Researcher: The target is an acyl carrier protein from Streptomyces: MTDSYRMISDRLRDYFGIAEALITADRTFKDLEVDSITLVELLVILEEDTGIQLSQDATALSTDLTLQQAAHFLDQACKSPTAAAGTK

The starting binder is a nanobody: QVQLQESGGGLVQPGGSLRLSCTASESSSSIVVVGWYRQISGKERELVARIYLRSDSTDYSDSVKGRFTITRDNTKNTVYLQMNSLKRGDTAVYYCNALLALDTGVDNIWGQGTQVTVSS

This is the structural model for those sequences.
């Protein structure tokens, strides 16, 4: 499990009350009954946690993503943290 | 397509006040979070304040806590940033951002920015 995955799973459990036993990397946000409103709120929480402006890349997020895919999104954003076109 | 229009920027002396407005071009229940960001010349854009439109919960950066207040007027599709006790370090272009919850996806929208200059 990556650090990004752990961050996402911890926030799903702690902020949104999703049972830890349900949180696995191959489940989608939709499988966990996370709607797009909750996904926006998660994005904001992750911005606060990382200090990285994730809103620039928000259109990459969907409730159809698995938690592993969302962890990959966060990994990519953390590698290129500038708000402008970064060194990606 | 929803668009955001900022207004209320300008020149003000240290210790003064300004109120920024961010008005959506149409009513939309898809808008979930509205935030103000600023770009100080020579620096990266940074969060100033945000408001969650369903709960009215707010967040502020440490540099503005106690001086700035974000509010909304549901009847006018408008979010305000009241800026009090302005300092020279608050000089920046201020941008409004909206995060939208679509059926399965997320989107964002940025305004064009409004200049705030704090100078004696």
């Amino acid at each position: 499990m990556t650090d990004s995955y752990r961050m996402i799973s911890d926030r799903l459990r702690d902020y949104f009350g999703i049972a830890e036993a349900l949180i696995t990397a191959d489940r989608t946000f939709k499988d966990l009954e996370v709607d797009s409103i909750t996904l926006v709120e998660l994005l904001v929480i992750l911005e606060e946690d990382t200090g990285i402006q994730l809103s620039q890349d928000a259109t990459a997020l969907s409730t159809d993503l698995t938690l592993q895919q969302a962890a990959h999104f966060l990994d990519q954003a953390c590698k290129s943290p500038t708000a402008a076109a970064g060194t990606k | 397509q929803v668009q955001l229009q900022e207004s209320g920027g300008g020149l003000v002396q240290p210790g003064g006040s300004l109120r920024l407005s961010c008005t959506a071009s149409e009513s939309s229940s898809s808008i979930v979070v509205v935030g103000w960001y600023r770009q100080i010349s020579g620096k990266e854009r940074e969060l100033v304040a945000r408001i969650y439109l369903r709960s009215d919960s707010t967040d502020y950066s440490d540099s503005v806590k106690g001086r700035f207040t974000i509010t909304r007027d549901n009847t006018k599709n408008t979010v305000y940033l009241q800026m009090n006790s302005l300092k020279r370090g608050d000089t920046a272009v201020y941008y409004c951002n909206a995060l939208l919850a679509l059926d399965t996806g997320v989107d964002n929208i940025w305004g064009q920015g409004t200049q705030v200059t704090v100078s004696s």

Where does it sit?

Modeller: On a largely helical face of the target, where hydrophobic Ile37, Val40 and Val44 lie beside acidic Glu41, Glu47 and Glu48. The nanobody's CDR2 faces the acids, while CDR3 crosses Val40 towards the target's Ser55 and its loop from Leu61 to Thr63. Every structure and outcome here is computed, and none is measured.

Numbering is sequential along each chain, not an antibody scheme. Mutated positions are the binder's, and their contact partners are the target's. Each step is compared with the template, the best design so far.

Researcher: What does p.Arg50Lys + p.Asp103Glu do?

Modeller: It underperforms in silico. In CDR2, lysine keeps arginine's packing on Val44 and salt bridge to Glu47, while position 103 in CDR3 only grazes Ser36 either way. The contacts don't explain the drop.

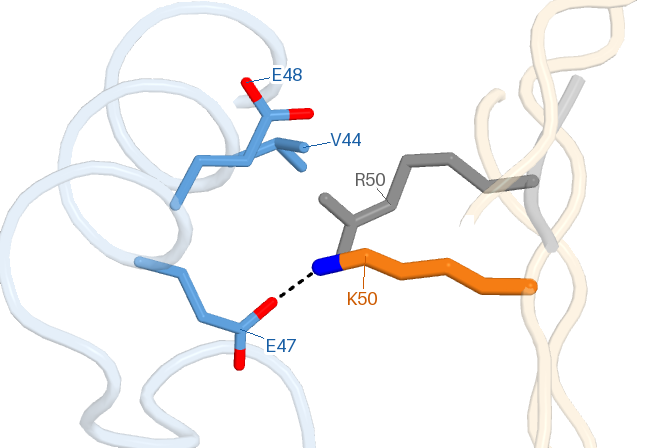
Close-up of p.Arg50Lys near target Val44, Glu47 and Glu48, with the old side chain gray, the new one orange and target residues blue. Dashes in these pictures mark polar contacts in a single prediction; a bond that most other predictions lack is treated as absent in the text.

Researcher: And p.Tyr52Arg + p.Val106Ile?

Modeller: That gives a better predicted binder, which becomes the template. Arg52 in CDR2 packs on Val44 as tyrosine does and adds a salt bridge to Glu48. Ile106 in CDR3 keeps valine's hydrophobic contacts with Leu39, Val40 and Ala58, though the backbone hydrogen bond to Leu61 goes. Both side chains suit their surroundings, and either could be responsible.

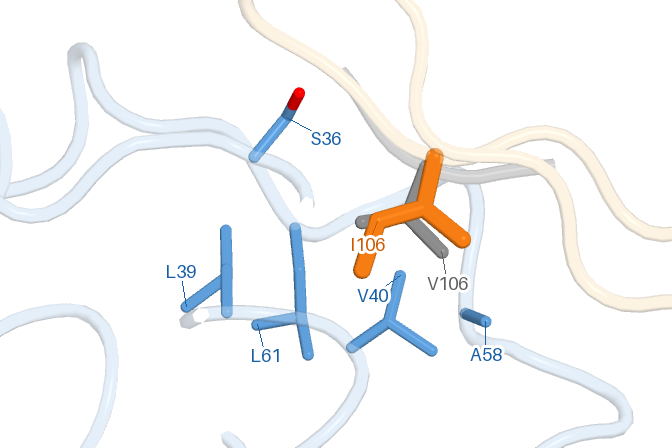
Close-up of p.Val106Ile with target Leu39, Val40, Ala58 and Leu61.

Researcher: What about p.Val32Leu + p.Thr104Tyr?

Modeller: The pair is predicted to be harmful. Leu32 in CDR1 covers Ile37 and Val40 just as valine does, and position 104 in CDR3 still bonds to Thr63 through its backbone. The extra bulk finds no new partner, but the cause of the loss is unclear.

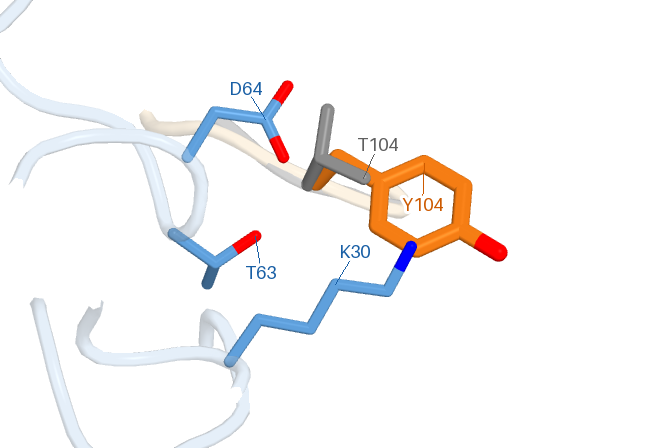
Close-up of p.Thr104Tyr with target Lys30, Thr63 and Asp64.

Researcher: How does p.Arg50Leu + p.Arg52Ser fare?

Modeller: It underperforms badly in silico, and the binder cannot be placed with confidence. In the template, these arginines pair with Glu47 and Glu48. Neither replacement is charged, so I infer that the acidic patch is left without its partners.

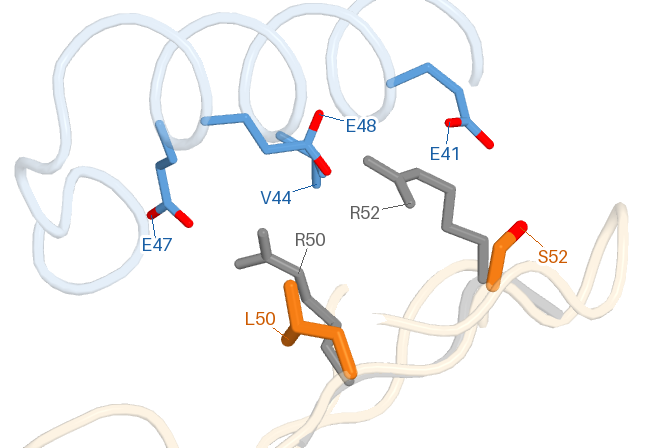
Close-up of p.Arg50Leu + p.Arg52Ser laid onto the template's pose, with target Val44, Glu47 and Glu48.

Researcher: What happens with p.Leu99Tyr?

Modeller: It is predicted to be helpful and is carried forward. Leucine at this CDR3 position touches Val40 and Ser55. Tyrosine also reaches Leu43, Val44, Glu47 and Ala58, and hydrogen bonds to Glu47 and the Ser55 backbone. The binder's Tyr37 and Asn108 give up their bonds to Ser55, but a large ring with a polar tip seems to suit this greasy surface with its polar rim.

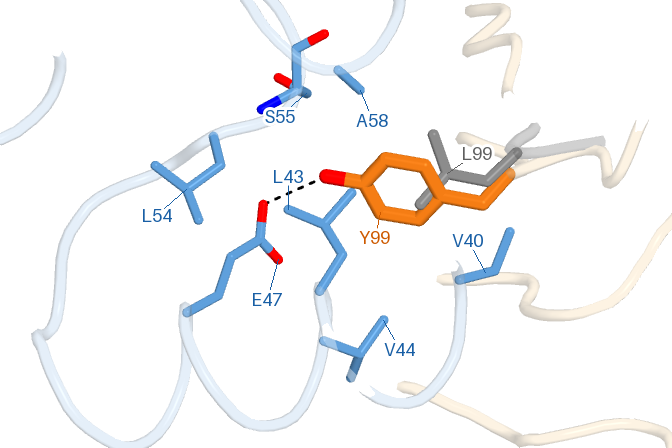
Close-up of p.Leu99Tyr with target Val40, Leu43, Val44, Glu47, Ser55 and Ala58.

Researcher: And p.Arg52His + p.Thr104Lys?

Modeller: Together they are predicted to be harmless, with no clear gain, so the template stays. His52 trades the Glu48 salt bridge for a hydrogen bond to Glu41 and packing on Glu41 and Val44. Lys104 keeps the backbone bonds to Thr63 and adds a salt bridge to Asp64. The gains and losses may cancel.

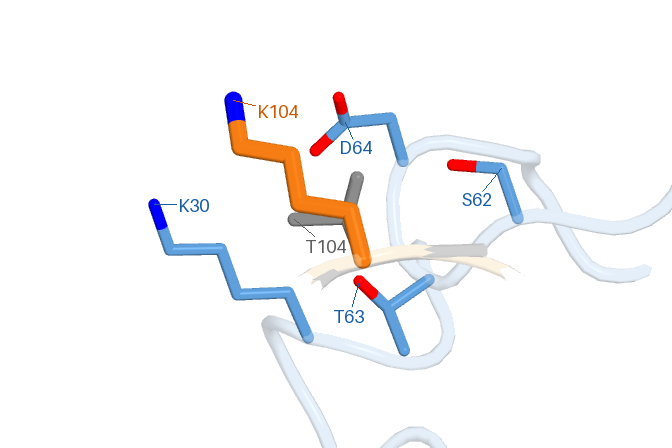
Close-up of p.Thr104Lys with target Lys30, Thr63 and Asp64.

Researcher: What does p.Gly105Arg give?

Modeller: A poorer predicted binder. This CDR3 glycine lightly brushes Ser36, Leu61 and Ser62. Arginine packs on Ser62, and its neighbours gain backbone bonds to Ser36 and Leu61, so the contacts don't account for the result. The loop may need glycine's conformational freedom.

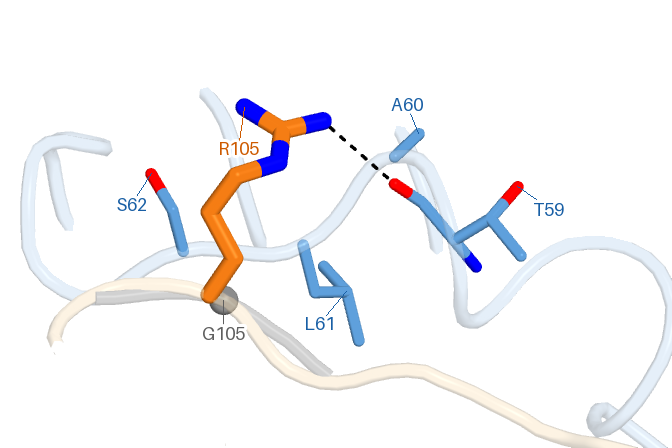
Close-up of p.Gly105Arg with target Leu61 and Ser62.

Researcher: How about p.Tyr99His?

Modeller: It is predicted to be very harmful. Histidine touches only Val40 and Ser55, losing both of tyrosine's hydrogen bonds and its reach to Leu43, Val44, Glu47 and Ala58. The smaller, more polar ring apparently cannot span this patch.

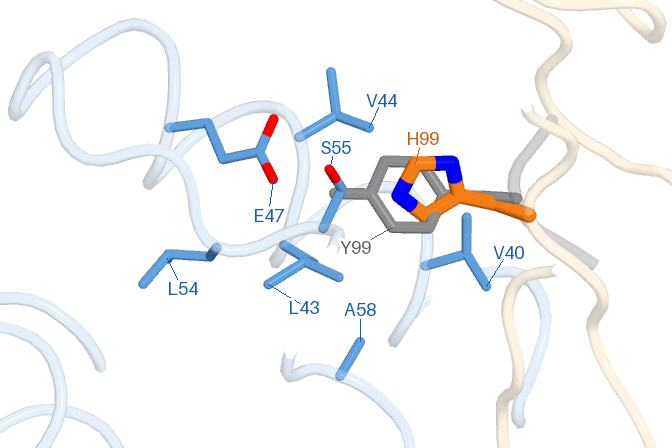
Close-up of p.Tyr99His with target Val40, Leu43, Val44, Glu47 and Ser55.

Researcher: And p.Arg52Met + p.Leu100Glu?

Modeller: That is a much poorer predicted binder. Met52 packs on Glu41 and Val44 but cannot form the Glu48 salt bridge. In CDR3, leucine's faint touch on Val40 gives way to a glutamate with no lasting contact. The binder's Arg54 gains a salt bridge to Glu41, but its Tyr99 loses Ala58 and the Ser55 bond. Making the binder more negative against an acidic face may be the problem.

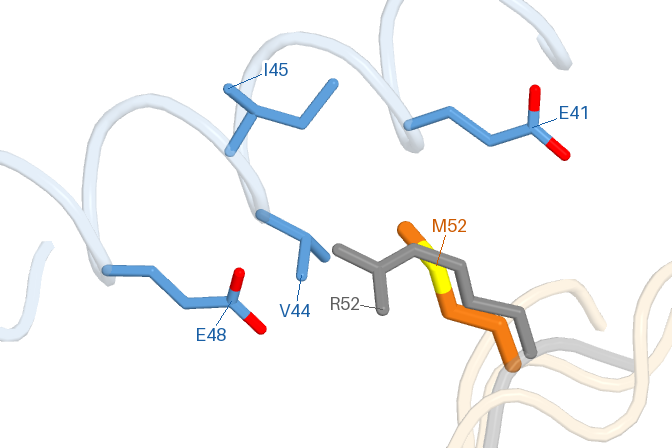
Close-up of p.Arg52Met with target Glu41, Val44 and Glu48.

Researcher: What about p.Val32Gln + p.Thr104Lys?

Modeller: This pair performs about level with the template in silico and is not kept. Gln32 holds Ile37 but lets go of Val40. Lys104 again preserves the Thr63 backbone bonds, but here lies near positively charged Lys30, with no bridge to Asp64. That salt bridge seems unreliable.

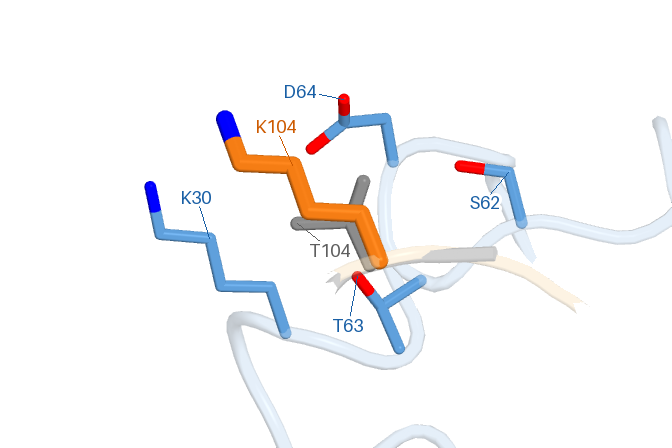
Close-up of p.Thr104Lys with target Lys30, Ser62, Thr63 and Asp64.

Researcher: Where does p.Arg50Ile + p.Asp59Leu land?

Modeller: It underperforms by a wide margin in silico. In CDR2, Leu59 replaces an unfavourable like-charge approach to Glu48 with packing. However, Ile50 keeps only Val44, where the template's arginine bridges both Glu47 and Glu48. The binder's Arg52 loses its salt bridge too, and its Tyr99 loses contacts. Dismantling that charge network probably outweighs any relief at position 59.

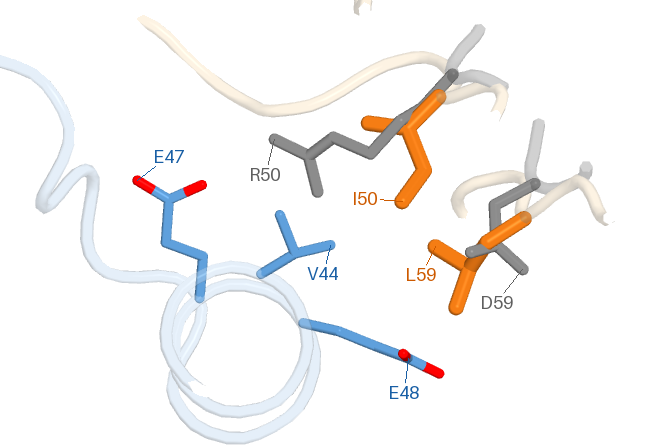
Close-up of p.Arg50Ile + p.Asp59Leu with target Val44, Glu47 and Glu48.

Researcher: And p.Arg52Phe + p.Ala101Gly?

Modeller: They are predicted to be severely harmful, leaving no trustworthy model of the complex. Phenylalanine cannot replace arginine's bridge to Glu48, and glycine removes the CDR3 methyl group resting on Ser36 and Ile37. Either loss could matter.

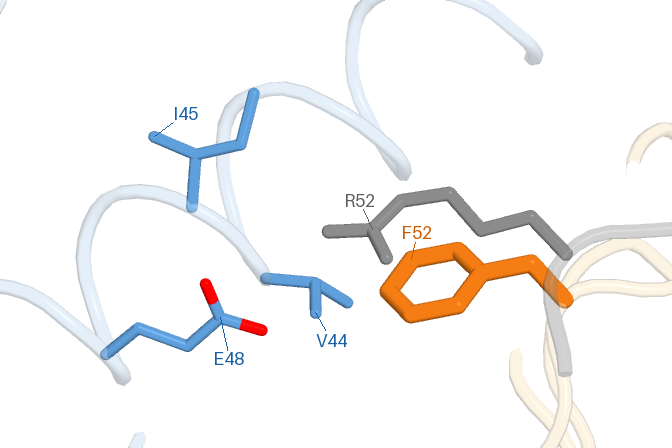
Close-up of p.Arg52Phe with target Val44, Ile45 and Glu48.

Researcher: What comes of p.Val32Ala + p.Leu100Phe?

Modeller: The variant is a poorer predicted binder. Ala32 retains Val40 but no longer reaches Ile37, and Phe100 only skims Val40, as leucine does. The binder's Arg54 gains bonds to Thr38 and Glu41, while its Tyr99 loses packing on Glu47 and Ala58. Thinner packing is a plausible cause.

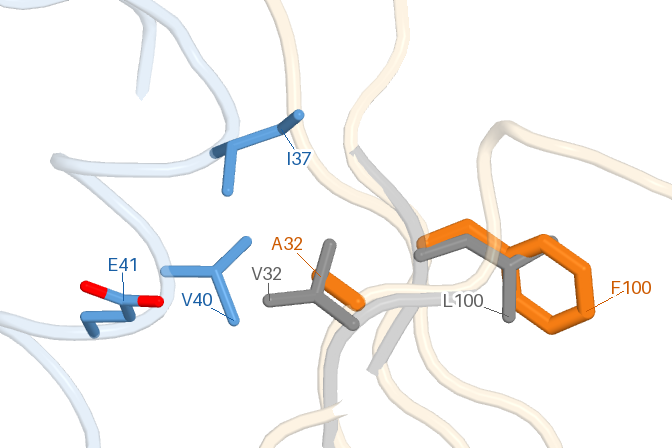
Close-up of p.Val32Ala + p.Leu100Phe with target Ile37, Val40 and Glu41.

Researcher: How does p.Val33Trp do?

Modeller: In silico it underperforms heavily. Valine at this CDR1 position packs on Val44. Tryptophan keeps that and adds packing and a hydrogen bond with Glu41, but the binder's Arg52 loses Glu48, and its Tyr99 loses Ala58 and the Ser55 bond. The bulky ring appears to displace more valuable contacts.

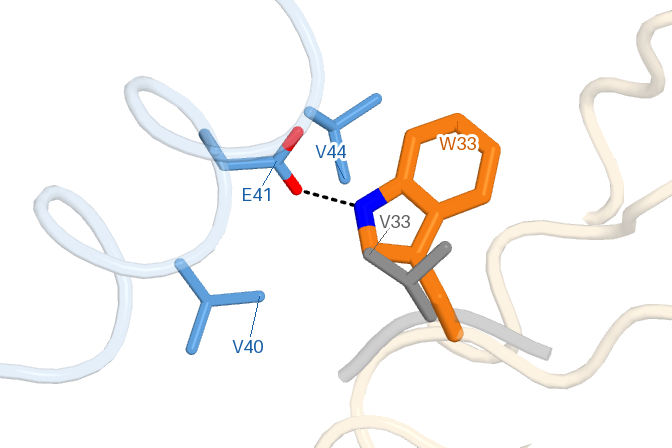
Close-up of p.Val33Trp with target Val40, Glu41 and Val44.

Researcher: And p.Tyr99Leu + p.Asn108Ala?

Modeller: The combination is predicted to be harmful. Leu99 holds only Val40, without tyrosine's hydrogen bonds, and Ala108 in CDR3 reduces asparagine's packing on Ser55 to a light touch. Given the earlier single mutations at position 99, losing tyrosine is the likelier cause.

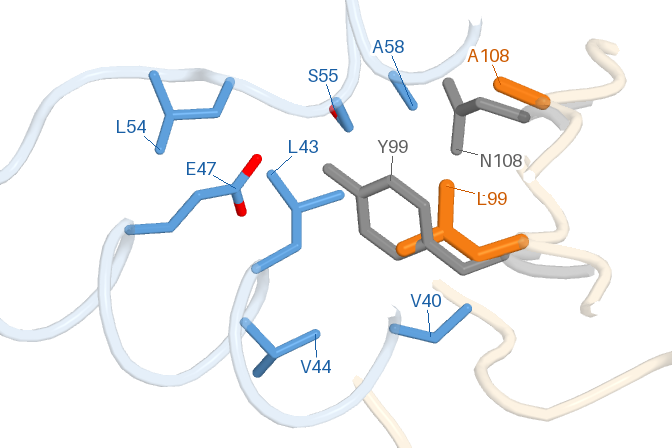
Close-up of p.Tyr99Leu + p.Asn108Ala with target Val40, Leu43, Glu47, Ser55 and Ala58.

Researcher: What about p.Arg52His + p.Asn108Ala?

Modeller: This outperforms the template in silico and replaces it. His52 again exchanges the Glu48 salt bridge for a hydrogen bond to Glu41, and Ala108 packs on Ser55. The binder's framework Trp110 now packs on Ser55 and hydrogen bonds to it, and its Ile106 reaches Leu43, although its Tyr99 loses Ala58. The smaller residue at 108 may let Trp110 approach, but neither mutation is tested alone.

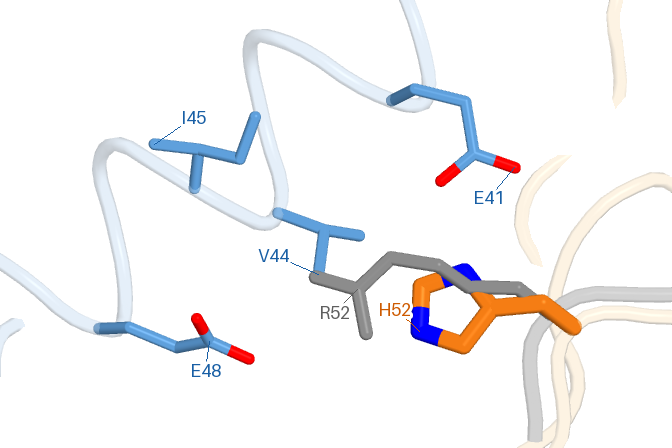
Close-up of p.Arg52His with target Glu41, Val44 and Glu48.

Researcher: How does p.Arg50Lys + p.Gly105Asn compare?

Modeller: It is a poorer predicted binder. Lys50 stays on Val44 but makes neither salt bridge, perhaps because arginine's broad guanidinium group is better at spanning two acids. Asn105, like glycine, only brushes the target around Leu61 and Ser62, and may share the blame.

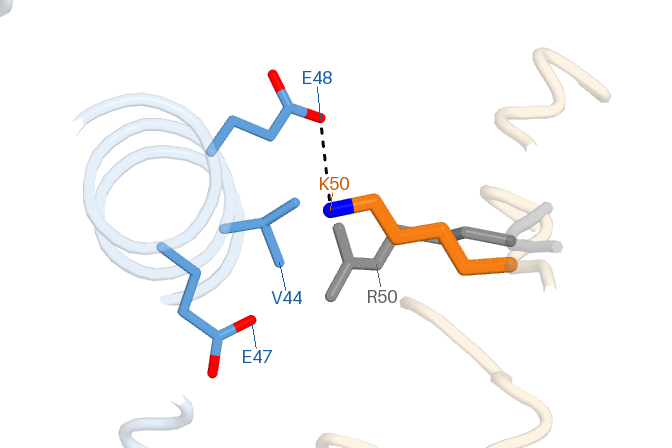
Close-up of p.Arg50Lys with target Val44, Glu47 and Glu48.

Researcher: And p.Val32Ala + p.Gly105Val?

Modeller: Those mutations underperform in silico. Ala32 again loses Ile37. Val105 packs on Ser62, and its neighbours gain the same backbone bonds seen with arginine there. Reduced packing or a stiffer loop could explain the decline.

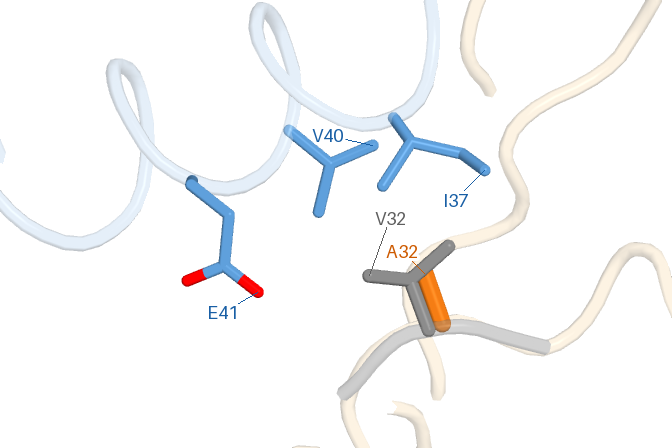
Close-up of p.Val32Ala with target Ile37, Val40 and Glu41.

Researcher: What does p.Leu102Met do?

Modeller: It is predicted to be harmless but no improvement, so the template stands. This CDR3 residue bonds to Ser36 through its backbone, which methionine does equally well. The binder's Ile106 loses Leu43 at no evident cost.

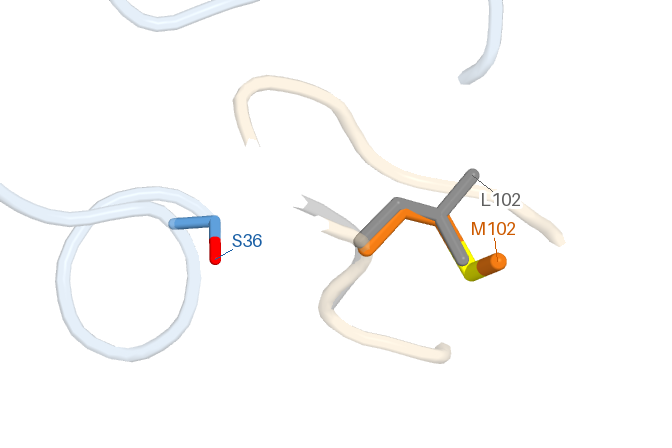
Close-up of p.Leu102Met with target Ser36.

Researcher: Which design is best overall?

Modeller: The one carrying p.Tyr52His + p.Leu99Tyr + p.Val106Ile + p.Asn108Ala. It is a far better predicted binder than the start, with a confidently modelled interface.

Its sequence is: QVQLQESGGGLVQPGGSLRLSCTASESSSSIVVVGWYRQISGKERELVARIHLRSDSTDYSDSVKGRFTITRDNTKNTVYLQMNSLKRGDTAVYYCNAYLALDTGIDAIWGQGTQVTVSS

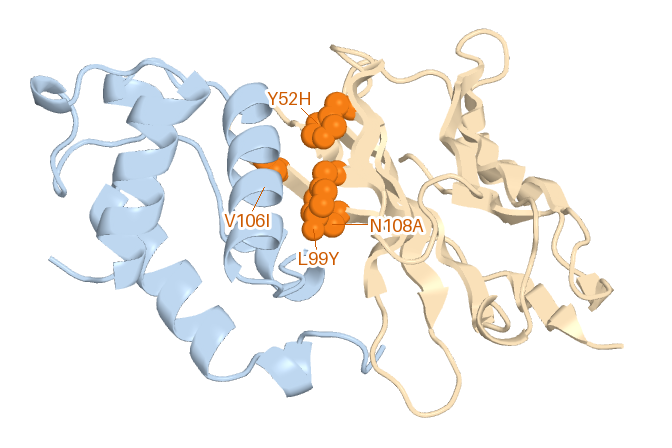
The final complex, with the target pale blue, the binder pale orange and side chains that differ from the start as orange spheres.

Researcher: So what does this target want from a binder?

Modeller: The predictions favor tyrosine at binder position 99, covering target Val40, Leu43 and Val44 while hydrogen bonding to Glu47 and Ser55. For the target's acids, they favor arginine at 50, bridging Glu47 and Glu48, and histidine or arginine at 52, bonding to Glu41 or Glu48 respectively.

Around that core, the best design has compact hydrophobic residues: valines at 32 and 33, alanine at 101, isoleucine at 106 and alanine at 108, with the binder's Trp110 on target Ser55. Most of these are tested only in pairs, so their individual worth is less certain. Binder positions 102 and 104 bond through the backbone and tolerate some substitution.

The predictions argue against replacing Arg50, even with lysine, shrinking Tyr99, putting a bulky ring at 33 or giving up Gly105. New contacts are no advantage in these models when they cost the binder its hold on the hydrophobic patch and the acids beside it.